The target was a xylose isomerase-like TIM barrel domain-containing protein from the FCB group.

Target sequence: MDGALLDHNGLSSPSSHISLAPDQWRAALDAAAVVGHRYVVLAWIPAEERHTLDDYKRWAERLNHAGTEAKAAGLQFAYHNHDFEFTPVEGKLPYDILLAETDPKLVQLEMDLYWITKGGQDPLAYFARWPGRFPMVHVKDSMGPPDNKMADVGAGKIDWKRIFAKEQQAGIKHFFVEHDQPADAFASIRASCEYLKRLEF

Starting minibinder: KRLKDILFRITISFDNRDGKSRLRADLPASDPEELMELVKELAKVFAEFRDDDDEEELMKRIEEVLKKHGNDPDDYSLELESER

Predicted starting complex, target first:
């Protein structure tokens, strides 16, 4: 038996990460719609397809097309960044191209706050320039330069109070704290949860 | 103002007869003590689900744990997938 995703009624998860590979894309849309997700998220552009500014412009068109298909399935498509979108290509940041050349009704952003920080950019500049474009954020903390080691939320250097004060401007609806392995993650889950519950902004 | 709508995305990996499987769960963080107990019980279910290939029974056990901890099925999600 293939290890297919198990569905059950009553799921309220807002998103799933998907592949745009043709053999996987339609199955992923169908699964997300059956599970009741509100968002489907692409989290990677292959390195061999992102050498030039024109490559990123072609990807913006692919994202718009994926957004059209997701919308037809009752879903909102979003793109999740890493750090490579903040490395200049031909004098411009790829993230700026993706934002400028995608239709907000078709493509929204899941901003990973660790990766944008590692990429040397201030999330608040994007929230101000592109209000309402970021319905989802990944909350991962960083010890900062030079290593940018990931840290439990609240134990690193990212100024969460400052970022979350702009929640409404950015359009954030969902905050995801990601933990990979529960046995290793108990202390991390407790620390992150306690920090976020007490955080006032 | 304080955060609302925080979801903890928990990924639990386990070996079964056909390879590795992963559970992805998005769980609300309403009470840290309850969240910690829920995560401990979920980990226990997977530890007890050794080389059992009955994914439907595994999901039933997981759903029972979530319900026991007061989670409305409308407020969480579960995905079980196999790696090849």

Every structure and binding effect described here was computed, and none was measured.

We began with M36F and E81P, and the predicted effect was negative. In the binder's first helix, M36 had rested on target F186 and R190, while E81, in the third strand, had touched target L5. The mutant could not be placed reliably, so we could not tell whether the rigid ring or the strand-disrupting proline was responsible.

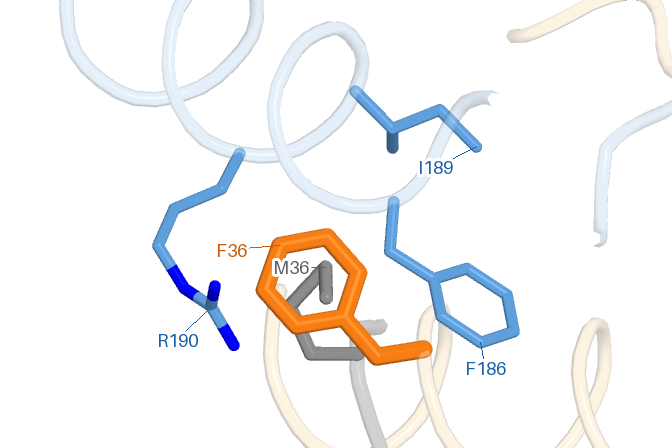
M36F beside target F186, I189 and R190, with the old side chain gray, the new one orange and target residues blue. The close-ups each come from a single predicted structure, whose polar contacts are dashed; only those that persist from model to model count as bonds in the text.

The loop swaps R2K and D75E left predicted binding about the same. Lysine, like arginine, hydrogen-bonded to the backbone of target K197 and lay against E200. Neither acid at 75 held onto the target. The pose shifted and shed contacts with target P14 and S13, at no evident cost.

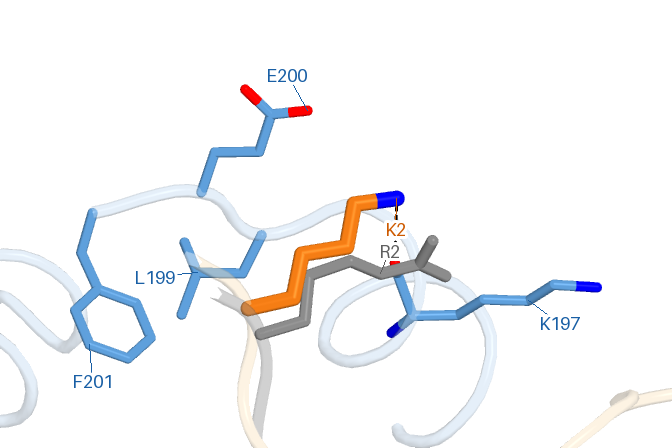
R2K with target K197, L199, E200 and F201.

E63L with L80M made a poorer predicted binder, with no dependable pose. Neither original residue, in the second helix and third strand respectively, had steadily touched the target, so the contacts offered no explanation.

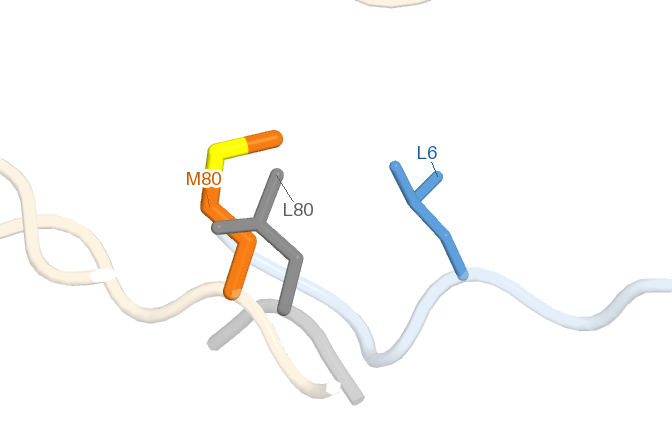
L80M, laid onto the parent's pose, near target L6.

The calculation was indifferent to D31Q and D75Y. Loop position 31 only grazed target K197, whether charged or neutral, and tyrosine at 75 found no lasting partner. A new hydrogen bond from binder R9 to target H138 brought no overall gain.

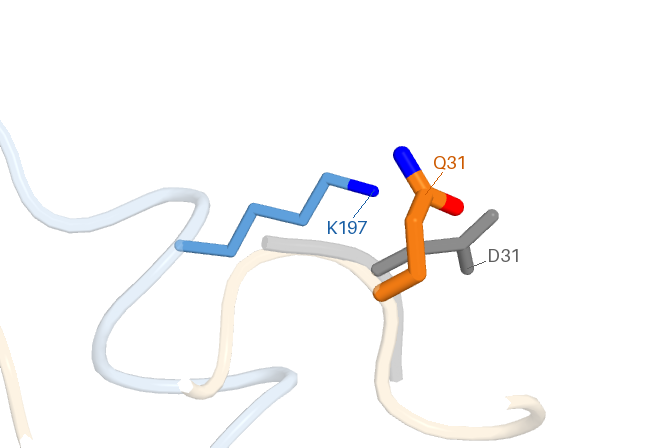
D31Q next to target K197.

Next came F8Q and R9E in the first strand, a pair disfavored by the calculation. F8 had nestled among target V177, I189, S192 and C193, while R9 paired its backbone with V177 and leaned on E178. The mutant's placement was uncertain, but a polar group in a greasy pocket and an acid beside an acid were both plausible liabilities.

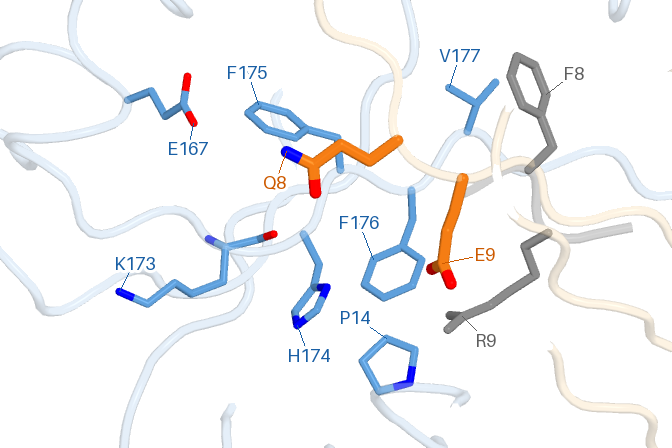
R9E and F8Q, laid onto the parent's pose, with target P14, E167 and K173 through V177.

For L7M and L78I, the predicted effect was neutral. Methionine gave up leucine's contact with target P14 but still lay on F176 and kept the backbone hydrogen bonds to F175 and V177. Position 78, in the third strand, had scarcely touched the target anyway.

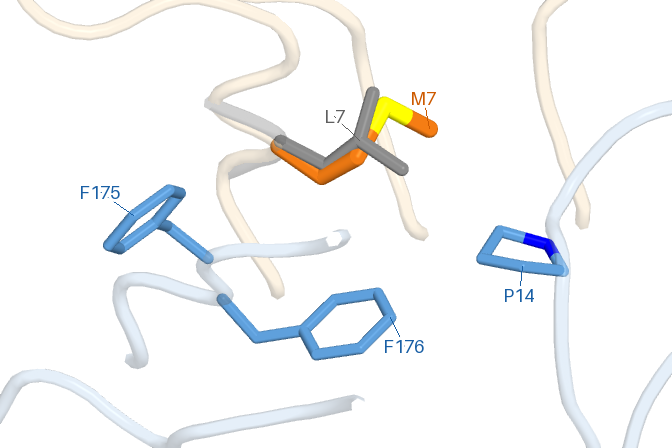
L7M with target P14, F175 and F176.

L7Y with S82N also matched the parent in the calculation. Tyrosine preserved the same backbone pairing and F176 contact, and position 82 stayed off the interface. Strand pairing, it seemed, mattered more at 7 than the exact shape of the side chain.

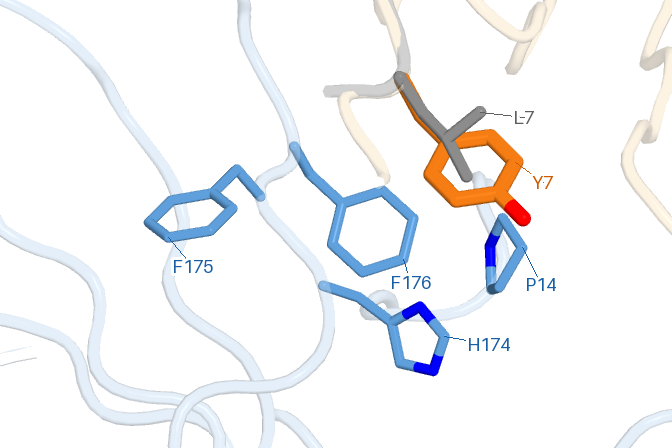
L7Y with target P14, H174, F175 and F176.

The mutant carrying R9Q and A29D was a poorer predicted binder and had no trustworthy pose. Glutamine removed the positive charge beside target E178, while aspartate added a charge to a loop that had brushed target C193 and K197. Either could have hurt.

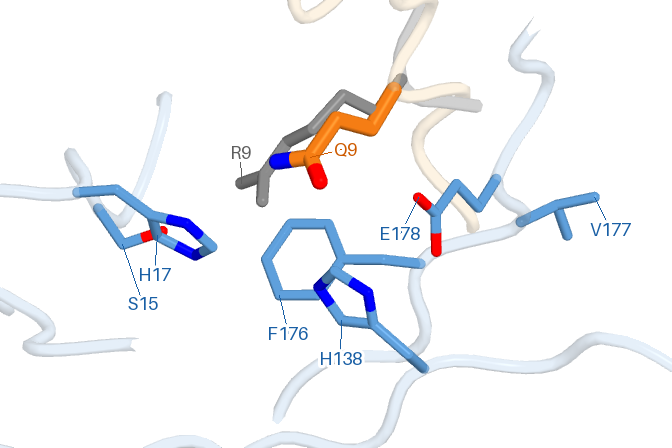
R9Q among target S15, H17, H138, F176, V177 and E178.

With L3E and R9L, the predicted effect was negative. Binder L3, in the N-terminal loop, had sat against target F164, F175 and F201, an aromatic cluster ill suited to an acid. Leucine at 9 could offer E178 no charge. Without a reliable pose, both explanations remained inferences.

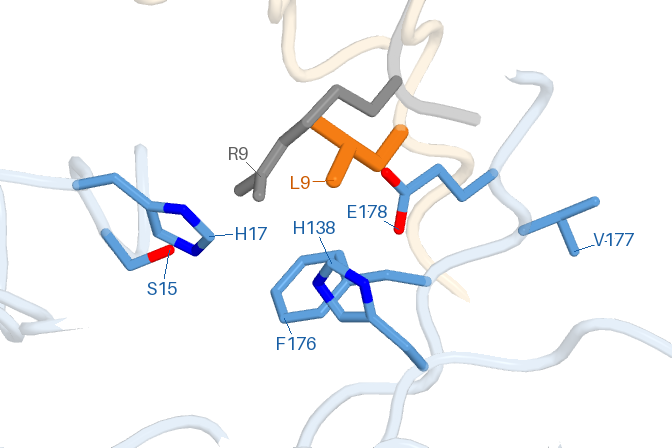
R9L among target S15, H17, H138, F176, V177 and E178.

The calculation disfavored F8P with K40H and left its placement unresolved. K40, in the first helix, had made no steady target contact, so suspicion fell on proline, which removed the pocket-filling ring and tends to distort strands.

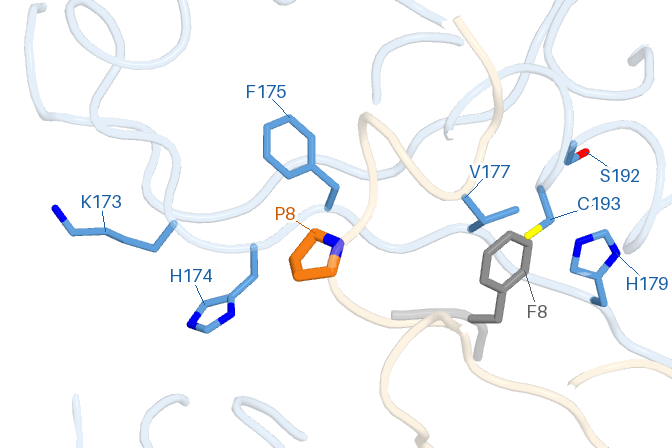
F8P, laid onto the parent's pose, with target K173, H174, F175, V177, H179, S192 and C193.

R2H and E33D gave a better predicted binder. Histidine retained the contacts with target K197 and E200. In the first helix, E33 had lacked a steady partner, but the shorter aspartate formed a salt bridge with target R190, and binder D31 gained another with K197. Those charge pairs probably helped, though the swaps were never separated. This mutant became the parent.

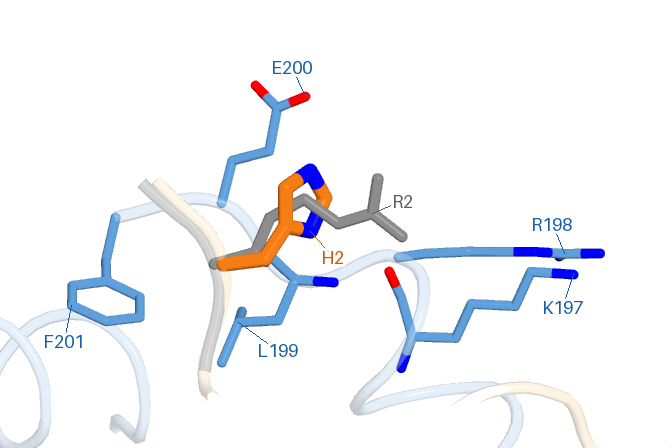
R2H with target K197 through F201.

On that background, L7Y with F8V had a strongly negative predicted effect, and no convincing pose emerged. Since L7Y had been tolerated earlier, valine was the likelier cause. It was presumably too small for the pocket where F8 had reached target V177, I189, S192, C193 and L196.

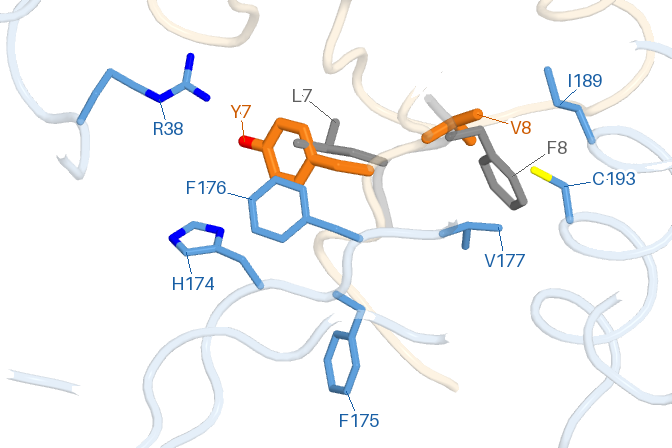
L7Y and F8V with target R38, H174 through V177, I189 and C193.

K1H and D74K were strongly favored by the calculation. Histidine kept the packing and backbone bond with target F201 and added a hydrogen bond to E167. Where D74 had found no steady partner, lysine settled against target G36. The pose shifted, and the backbones of binder P73 and Y76 hydrogen-bonded to target H37. Either end might have supplied the gain, and both swaps passed into the new parent.

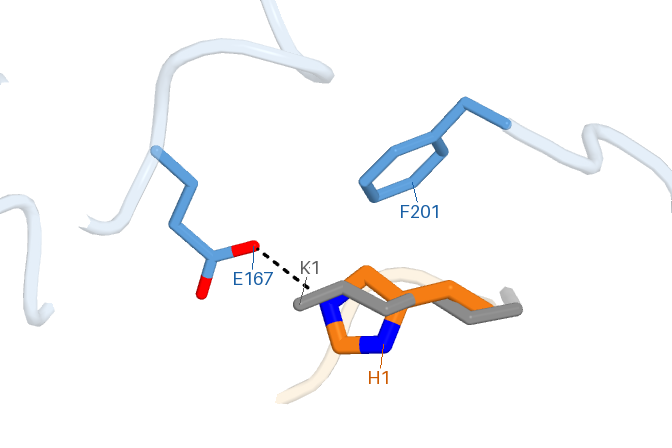
K1H with target E167 and F201.

L3I with D26E produced a much poorer predicted binder. Isoleucine still touched the target's three phenylalanines, and glutamate in the second strand lay more fully on target F176. But the pose moved: binder H2 lost its bond to target L199, I6 left F175, and F8 left L196. Even conservative swaps could apparently unsettle the fit.

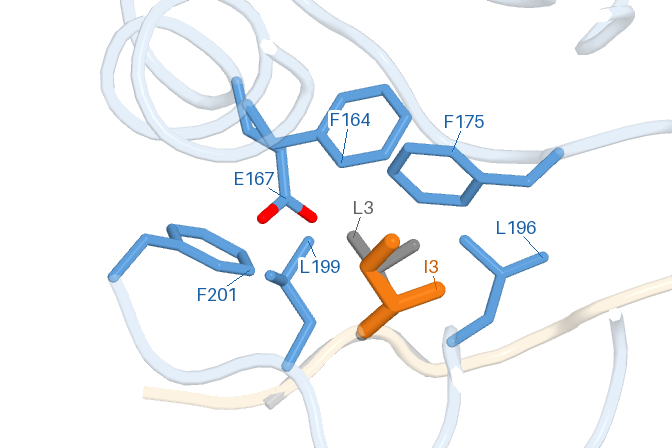
L3I with target F164, E167, F175, L196, L199 and F201.

The predicted effect of P32L and M36I, both in the first helix, was negative. Proline had touched target R190, C193, E194 and K197, whereas leucine reached only I189 and C193. Isoleucine kept methionine's partners and added I189. As the binder shifted, H1 and H2 lost their bonds to the target's C-terminal backbone, and binder D5 approached the like-charged target E167, which may explain the decline.

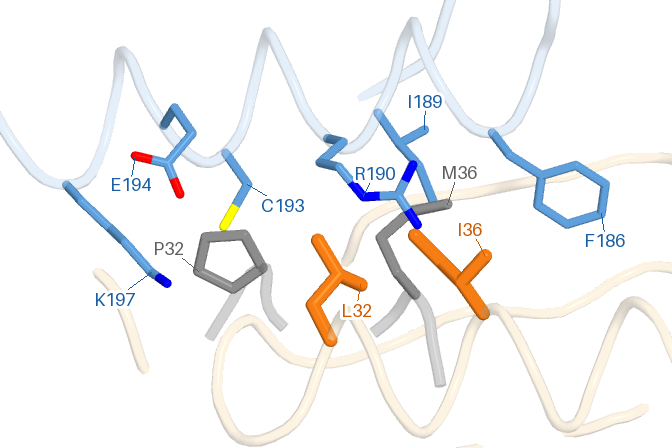
P32L and M36I with target F186, I189, R190, C193, E194 and K197.

R9I with D75E was heavily disfavored by the calculation. In this parent, R9 had hydrogen-bonded to target S15 and formed a salt bridge with E178. Isoleucine kept the backbone pairing and touched target H138, F176, V177 and E178, but lost both polar links as the pose shifted. Because D75E had appeared harmless earlier, losing arginine was the probable cause.

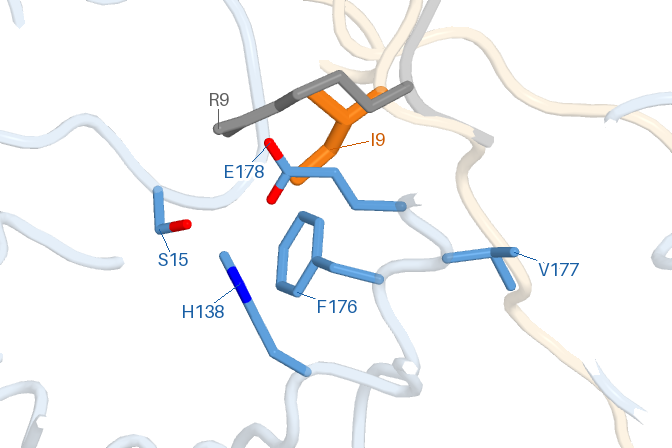
R9I with target S15, H138, F176, V177 and E178.

The best design overall carried K1H, R2H, E33D and D74K. It was a far better predicted binder than the start, with a confidently modelled interface.

Final sequence: HHLKDILFRITISFDNRDGKSRLRADLPASDPDELMELVKELAKVFAEFRDDDDEEELMKRIEEVLKKHGNDPKDYSLELESER

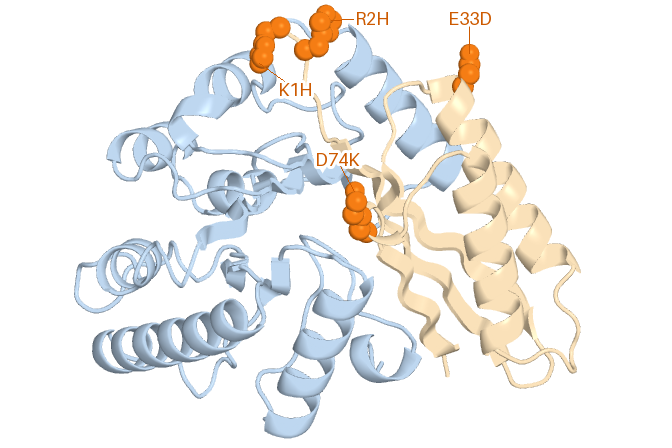
The final complex, with the target pale blue, the binder pale orange and side chains that differ from the start as orange spheres.

So what did this target want? The predictions favored a binder strand paired with target F175 and V177, with phenylalanine at 8 filling the adjacent pocket and arginine at 9 meeting E178. Position 7 accepted leucine, methionine or tyrosine. They favored leucine at 3 against the target's aromatic cluster, and P32 and M36 against the helix bearing F186 and R190. Around that core, the preferred design had histidines at 1 and 2 along the target's C-terminus, aspartates at 31 and 33 facing K197 and R190, and lysine at 74 in a loop bonded to H37.

The calculations argued against small or polar residues at 8, losing the positive charge at 9, and reshaping positions 3, 32 or 36. Because every swap came with a partner, these single-position lessons remained inferences.